# Fitting a minibinder to an Aha1-like domain

A tryptophan on a helix of the target offers its broad indole ring to anything that docks beside it. Next to it lie a phenylalanine and the valines and leucine of a β-sheet, with charged side chains around the margins. The target is an Activator of Hsp90 ATPase homologue 1/2-like C-terminal domain-containing protein from Actinomycetota, and the sequence here may be one domain of it.

Target sequence: MCNSMVAYPLRLRNRAVALRMRAMHIEKHVVLAAAPDEAWAVVVDFASWFCHAADMGAIKPGARIQFSWEDGTTRAAVFEDVDVPRFLAFRWLPFARDEHGDPIPRPQARVEITLTAVDEGSEMHVVERRLDGALAGAIA

Starting minibinder, 65 residues: NSYYTFLKKKLKEFIKKGNKEAAKVLKKAEKMVKDNPDESEDDLSMLLLQIPVDLAQIIISEKAQ

Structure prediction before any mutation:
Amino acid sequence: MCNSMVAYPLRLRNRAVALRMRAMHIEKHVVLAAAPDEAWAVVVDFASWFCHAADMGAIKPGARIQFSWEDGTTRAAVFEDVDVPRFLAFRWLPFARDEHGDPIPRPQARVEITLTAVDEGSEMHVVERRLDGALAGAIA
Amino acid sequence: NSYYTFLKKKLKEFIKKGNKEAAKVLKKAEKMVKDNPDESEDDLSMLLLQIPVDLAQIIISEKAQ
Repeated sequence: MCNSMVAYPLRLRNRAVALRMRAMHIEKHVVLAAAPDEAWAVVVDFASWFCHAADMGAIKPGARIQFSWEDGTTRAAVFEDVDVPRFLAFRWLPFARDEHGDPIPRPQARVEITLTAVDEGSEMHVVERRLDGALAGAIA
Repeated sequence: NSYYTFLKKKLKEFIKKGNKEAAKVLKKAEKMVKDNPDESEDDLSMLLLQIPVDLAQIIISEKAQ
């Protein structure tokens, strides 16, 4: 009987095999010192915490957003689900663009952000999950 | 890496204001980059996505004061 199974999954996170498995999914929890409505205002202000600039209209399923960084890199996403002030999901489109506007293939992934009321304010839960088959097909 | 450059700039702004949590987060980001020298840009970007969430936490904490 093998007794190392519990320790093995933890070590996979730091090896090539673990990185391939981890690249399917990342997950983050933090506690925010604000109620969900207040935290939401910061979360949707992407330029405050995530990028240099965000070009978007209303946050609705199907709406497009373009993120920009100071090095001139851009990347677009499409919102998939929105339930203010509790849930936001978007899907990365398959290309970023460099400072010259040239496409850089990138894996498609879905990002989910959940805000849950807790005694201290909110818990923010972020998941990014790669969409394997679709990502492979996007790189031609 | 666009995330890392952005995060470094934002975290340094908070560090100049005396935010000790921002200093801890910057050290975490530096360690993630150092510990993953052979990672593809895609995989490193995915690992670093955790750090913008820490930055959002700092922003909200500063507003709550």

Nothing here is measured: the structures and the effects of every change come from a structure prediction model.

The tryptophan is target W49. The binder lays helix 3 alongside it and across the sheet, from target R106 and R130 at one end to L32 and V42 at the other. Binder helix 1 covers a neighboring patch around target F50, W69 and E70. Each mutant is made from the best design so far, called the template, and is compared with it.

## 1. Q50->E/I60->W

Both changes are in binder helix 3. Q50 lies against target K28, while I60 nestles among target L32, A33, A34, A39 and V42.

The pair is a large predicted loss, and the starting design remains the template. The mutant cannot be placed reliably on the target, so there are no new contacts to read. Tryptophan may be too bulky for the niche that holds isoleucine, but its effect cannot be separated from the glutamate's.

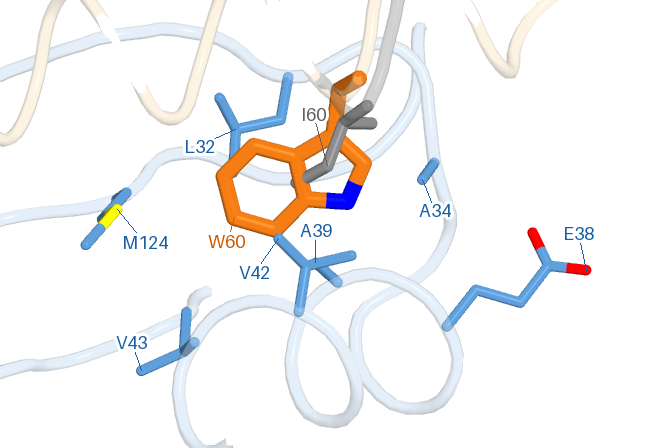
The I60->W change, with the old side chain in gray, the new one in orange and target residues, including L32, A34, A39 and V42, in blue. Each close-up shows one of several predicted models, with close polar atoms joined by dashes; only those that persist from model to model count as bonds in the text.

## 2. V53->E

Binder V53, midway along helix 3, faces the sheet and touches target K28, V30, M124 and V126.

The calculation strongly disfavors glutamate, so valine stays. No trustworthy docking arrangement emerges. Despite the nearby lysine, this surface is mostly apolar, and a carboxylate would probably lose its water there with little compensation.

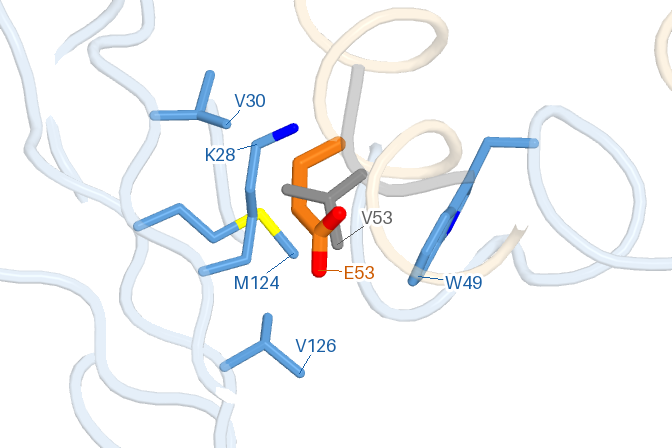
V53->E beside target K28, V30, W49, M124 and V126.

## 3. A56->R

One turn farther along helix 3, the methyl group of binder A56 rests on target W49.

This mutant comes out far behind in the prediction and is dropped. Its position on the target is uncertain. Alanine likely lets the helix approach the indole closely, leaving too little room for a long, charged arginine.

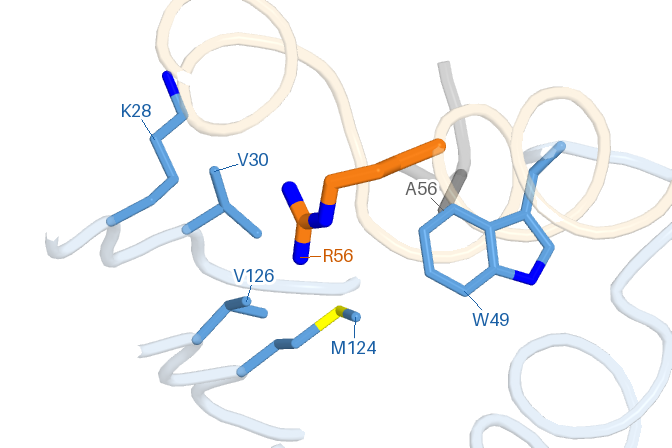
A56->R, laid onto the template's pose, with target W49, V30, M124 and V126.

## 4. D54->E/L55->E

In helix 3, binder D54 forms a salt bridge with target K28, and its neighbor L55 leans on target W49.

Together the changes are predicted to diminish binding sharply, and neither is kept. Binder E54 only grazes target K28, and E55 hardly reaches W49. The whole binder shifts: its Y3 leaves target W69, its F6 leaves target H52, and its M46 picks up target R129. Losing the salt bridge, losing apolar cover on the indole, or both could be responsible.

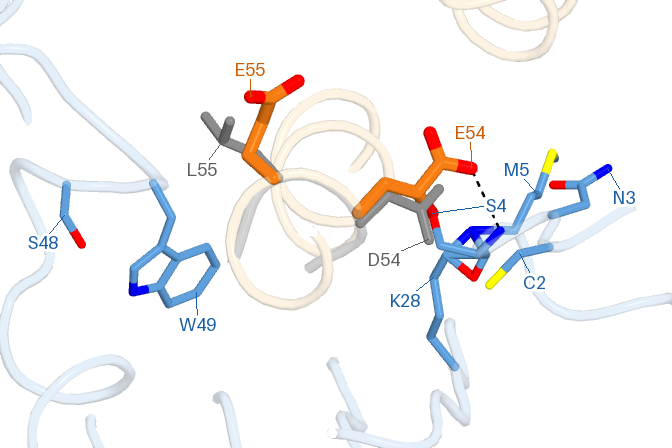
D54->E/L55->E with target K28, S48 and W49.

## 5. L47->K

Binder L47, in the early part of helix 3, lies against target R22.

Lysine comes out ahead in the prediction, and this mutant becomes the template. K47 has no consistent partner on the target, so the contacts do not explain the gain. Possibly this peripheral position is exposed enough that a polar side chain suits it better than leucine.

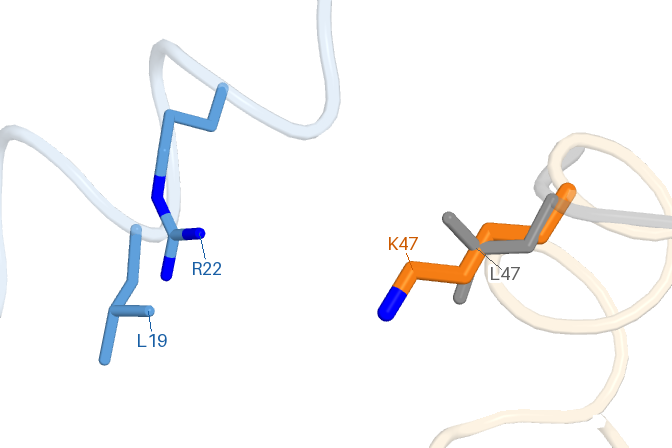
L47->K near target L19 and R22.

## 6. S2->A/Y3->N

At the start of helix 1, binder S2 touches target W69 and hydrogen-bonds to target D71 and T73. Binder Y3 also rests against W69.

The pair is predicted to be helpful, and both changes join K47 in the template. A2 gives up the serine's hydrogen bonds but stays against target W69, while N3 both touches that tryptophan and hydrogen-bonds to it. Farther off, binder L49 gains contact with target V126. Smaller side chains may let the helices settle more comfortably, though neither change can be credited alone.

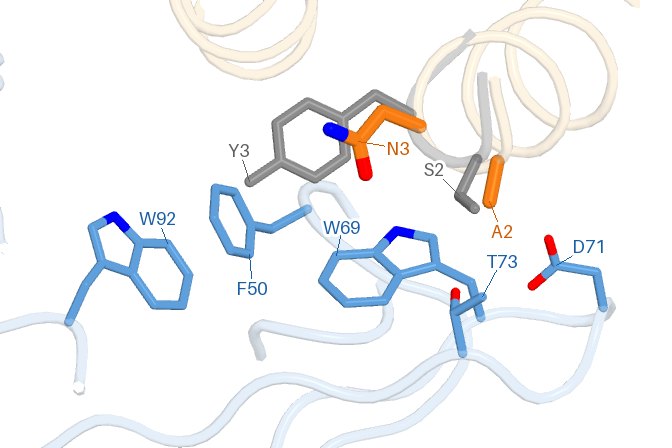
S2->A/Y3->N with target F50, W69, D71 and T73.

## 7. I15->V

Binder I15 sits in helix 1 and makes no lasting contact with the target.

The change is predicted to be harmless but brings no gain, so the template keeps isoleucine. Valine does not engage the target either, and trimming a methyl group away from the interface presumably disturbs little.

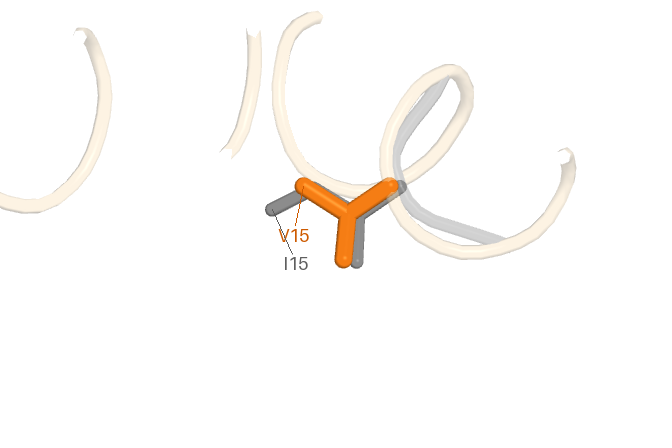
I15->V, with no target residue near enough to be drawn.

## 8. K9->Q

From helix 1, binder K9 makes a salt bridge to E70 in a target loop.

The prediction puts mutant and template about level, and lysine is retained. Q9 merely brushes E70, and elsewhere binder D42 stops nestling against target R106. The bridge to E70 seems to contribute little, as is common for ion pairs that compete with water.

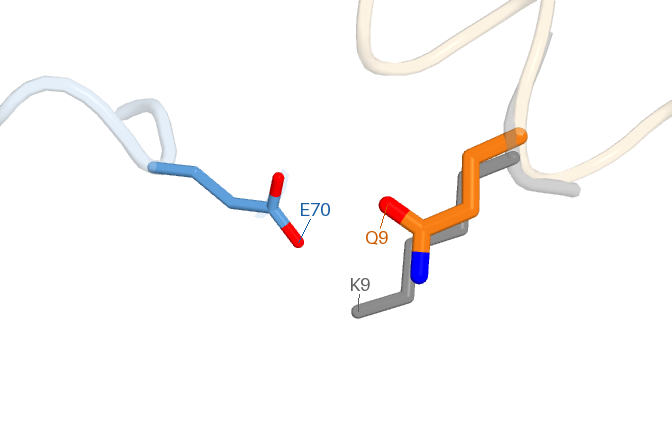
K9->Q opposite target E70.

## 9. F6->K

The ring of binder F6, in helix 1, sits against target W49, F50, C51 and H52.

Lysine is predicted to be very harmful here and is not carried forward. K6 hydrogen-bonds to the backbone of target C51 and touches E70, but the aromatic packing is gone. Binder A2 slips from target W69 to D71, and binder D42 and M46 lose their packing against target R106 and E128, respectively. A flexible, charged chain apparently cannot replace a flat ring in this cluster, and the disturbance reaches helix 3.

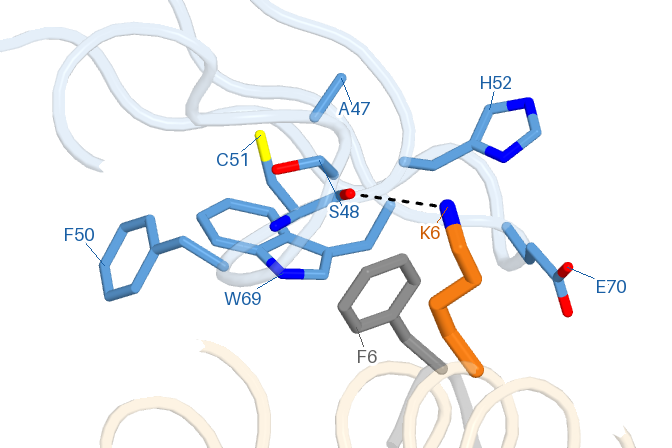
F6->K among target F50, C51, H52, W69 and E70.

## 10. V53->I

In the current template, binder V53 meets the sheet at target K28, V30 and V126.

The result is a predicted loss, though milder than with glutamate, and valine again stays. I53 touches the same residues, but binder L49 loses target V126 and binder Q57 loses target V30. The extra methyl group probably props the neighboring turns of helix 3 away from the sheet, which suggests that size matters here as well as hydrophobicity.

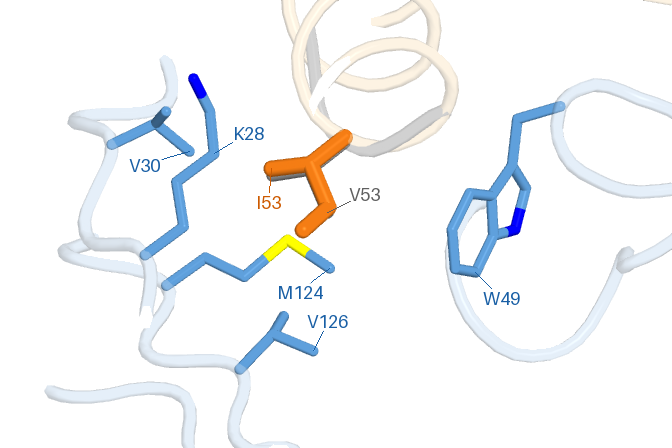
V53->I facing target K28, V30, M124 and V126.

## 11. I59->S

Near the end of helix 3, binder I59 covers target S48 and W49.

Serine falls far behind in the prediction, leaving the template as it is. S59 keeps no stable hold on the target. It is likely too short and too polar to replace the apolar surface that isoleucine presents to the tryptophan.

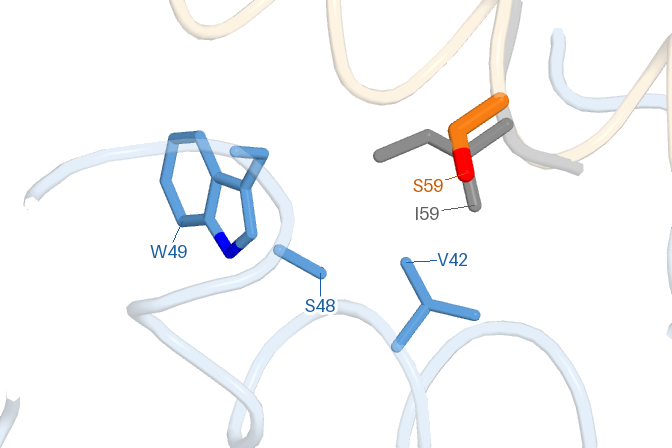
I59->S with target V42, S48 and W49.

## 12. E41->F/D42->E

At the beginning of helix 3, binder E41 just skims target R106. Binder D42 fits against target R106 and P107 and forms a salt bridge with that arginine.

This pair is disfavored by the calculation and set aside. F41 now lies against target R106, while E42 still touches R106 and P107 but makes its salt bridge with target R130. The shorter aspartate may suit the loop better, or the phenylalanine may be too exposed; the mutant does not distinguish the two. Added contact evidently need not improve a design.

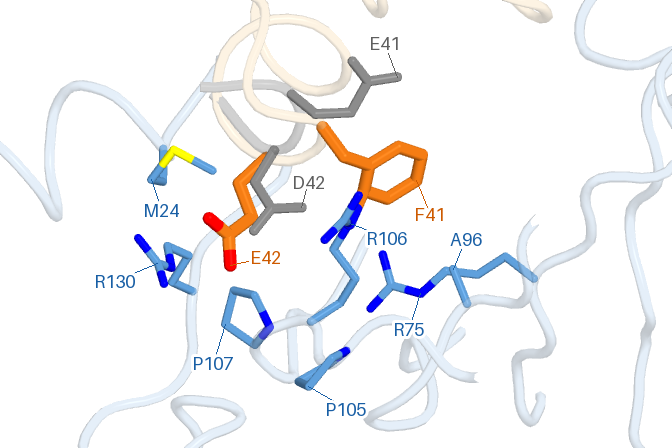
E41->F/D42->E near target R106, P107 and R130.

## 13. P52->K

Binder P52 sits within helix 3, against target W49 and F50.

Lysine is predicted to boost binding, and the mutant takes over as the template. K52 keeps both aromatic contacts and adds a hydrogen bond to the backbone of target F50. Its methylene chain can plausibly lie along the rings while its amino group reaches a carbonyl. Removing a mid-helix proline may also steady the helix by restoring a backbone NH.

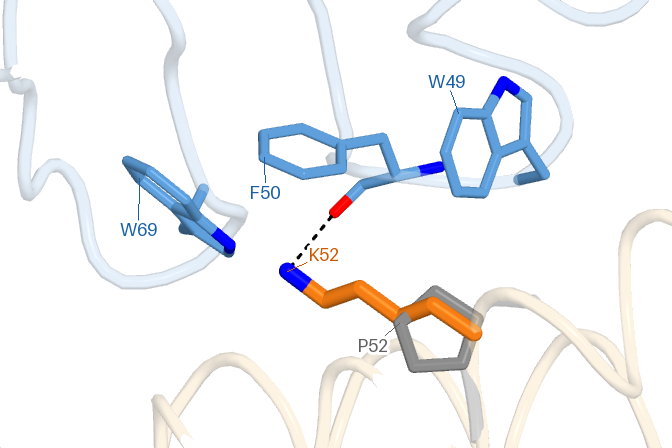
P52->K beside target W49, F50 and W69.

## 14. K47->T

Binder K47, in helix 3, now makes glancing contact with target M24 and I26.

The calculation has no real preference, so K47 remains. Threonine touches the same residues just as lightly. This suggests that the earlier gain here owes more to replacing leucine with something polar than to lysine's charge.

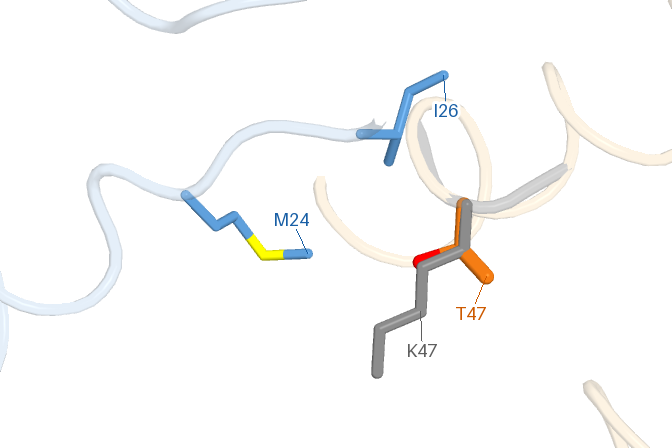
K47->T near target M24 and I26.

## 15. Q57->E

Binder Q57, in helix 3, lies over target V30 and L32 and hydrogen-bonds to the backbone of target V31.

Predicted binding is essentially unchanged, and the template keeps glutamine. E57 retains only the contact with L32. Glutamate lacks the amide NH2 that can donate to a backbone carbonyl, but that hydrogen bond appears dispensable.

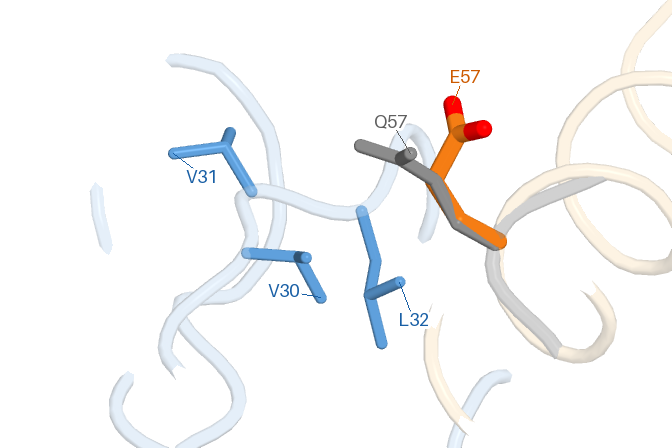
Q57->E alongside target V30, V31 and L32.

## 16. K10->M/K28->W

Binder K10, in helix 1, scarcely reaches target A47 and S48. The binder's K28, in helix 2, sits near the like charge of the target's own K28.

The pair yields neither a predicted gain nor a loss and is not adopted. M10 only brushes target S48, and W28 finds no regular partner. Both positions seem too marginal for a hydrophobic group to help, and removing the like-charge pairing brings no evident benefit in this combination.

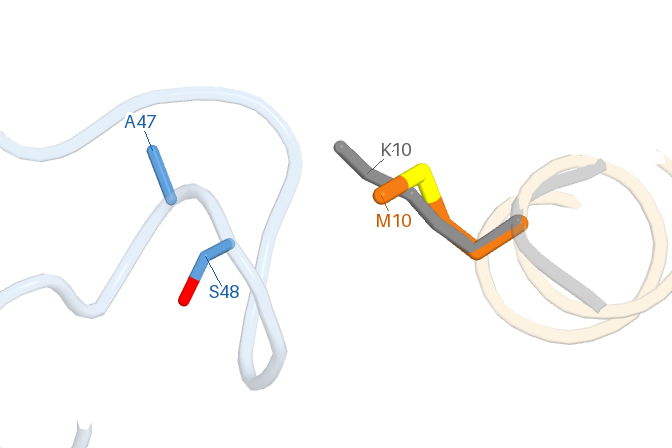
K10->M near target A47 and S48.

## The final design and what the target wants

The best design is mutant 13, which carries S2->A/Y3->N/L47->K/P52->K. It comes out far ahead of the starting design in the prediction, and its interface is modelled with confidence.

Final sequence: NANYTFLKKKLKEFIKKGNKEAAKVLKKAEKMVKDNPDESEDDLSMKLLQIKVDLAQIIISEKAQ

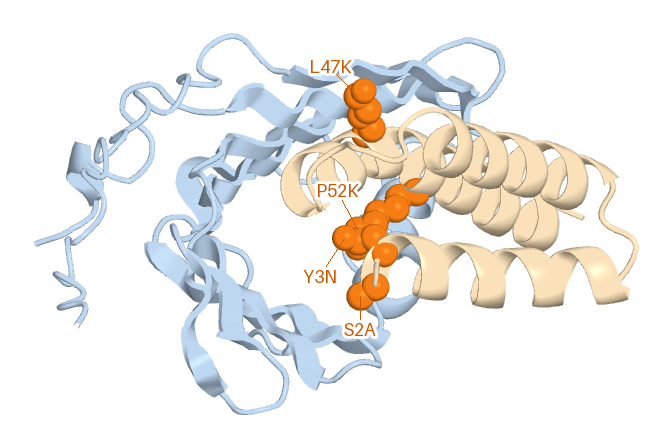
The whole final complex, with the target in pale blue, the binder in pale orange and the side chains that differ from the start as orange spheres.

The predictions favor a binder that surrounds target W49 and F50 with closely fitted apolar groups. The clearest preferences are an aromatic ring at binder position 6, a small residue at 56 and a substantial aliphatic one at 59. Against the sheet, position 53 does best with valine, since even isoleucine seems too large. Lysine is favored over proline at 52, where it can touch the rings and reach the target backbone. Binder Q50, D54, L55 and I60 are worth keeping, as are E41 and D42 near target R106, although that evidence comes from paired changes. Binder M46 and L49 also make broad contact with the sheet but are untested.

Toward the edges, the calculation favors alanine and asparagine together at binder positions 2 and 3, beside target W69, and a polar residue at 47. It tolerates the changes tried at 9, 10, 15, 28 and 57, even where a salt bridge or hydrogen bond is lost. The changes it most clearly warns against are charged side chains at 6, 53 or 56, extra bulk where helix 3 lies close to the target, and the loss of apolar cover over target W49.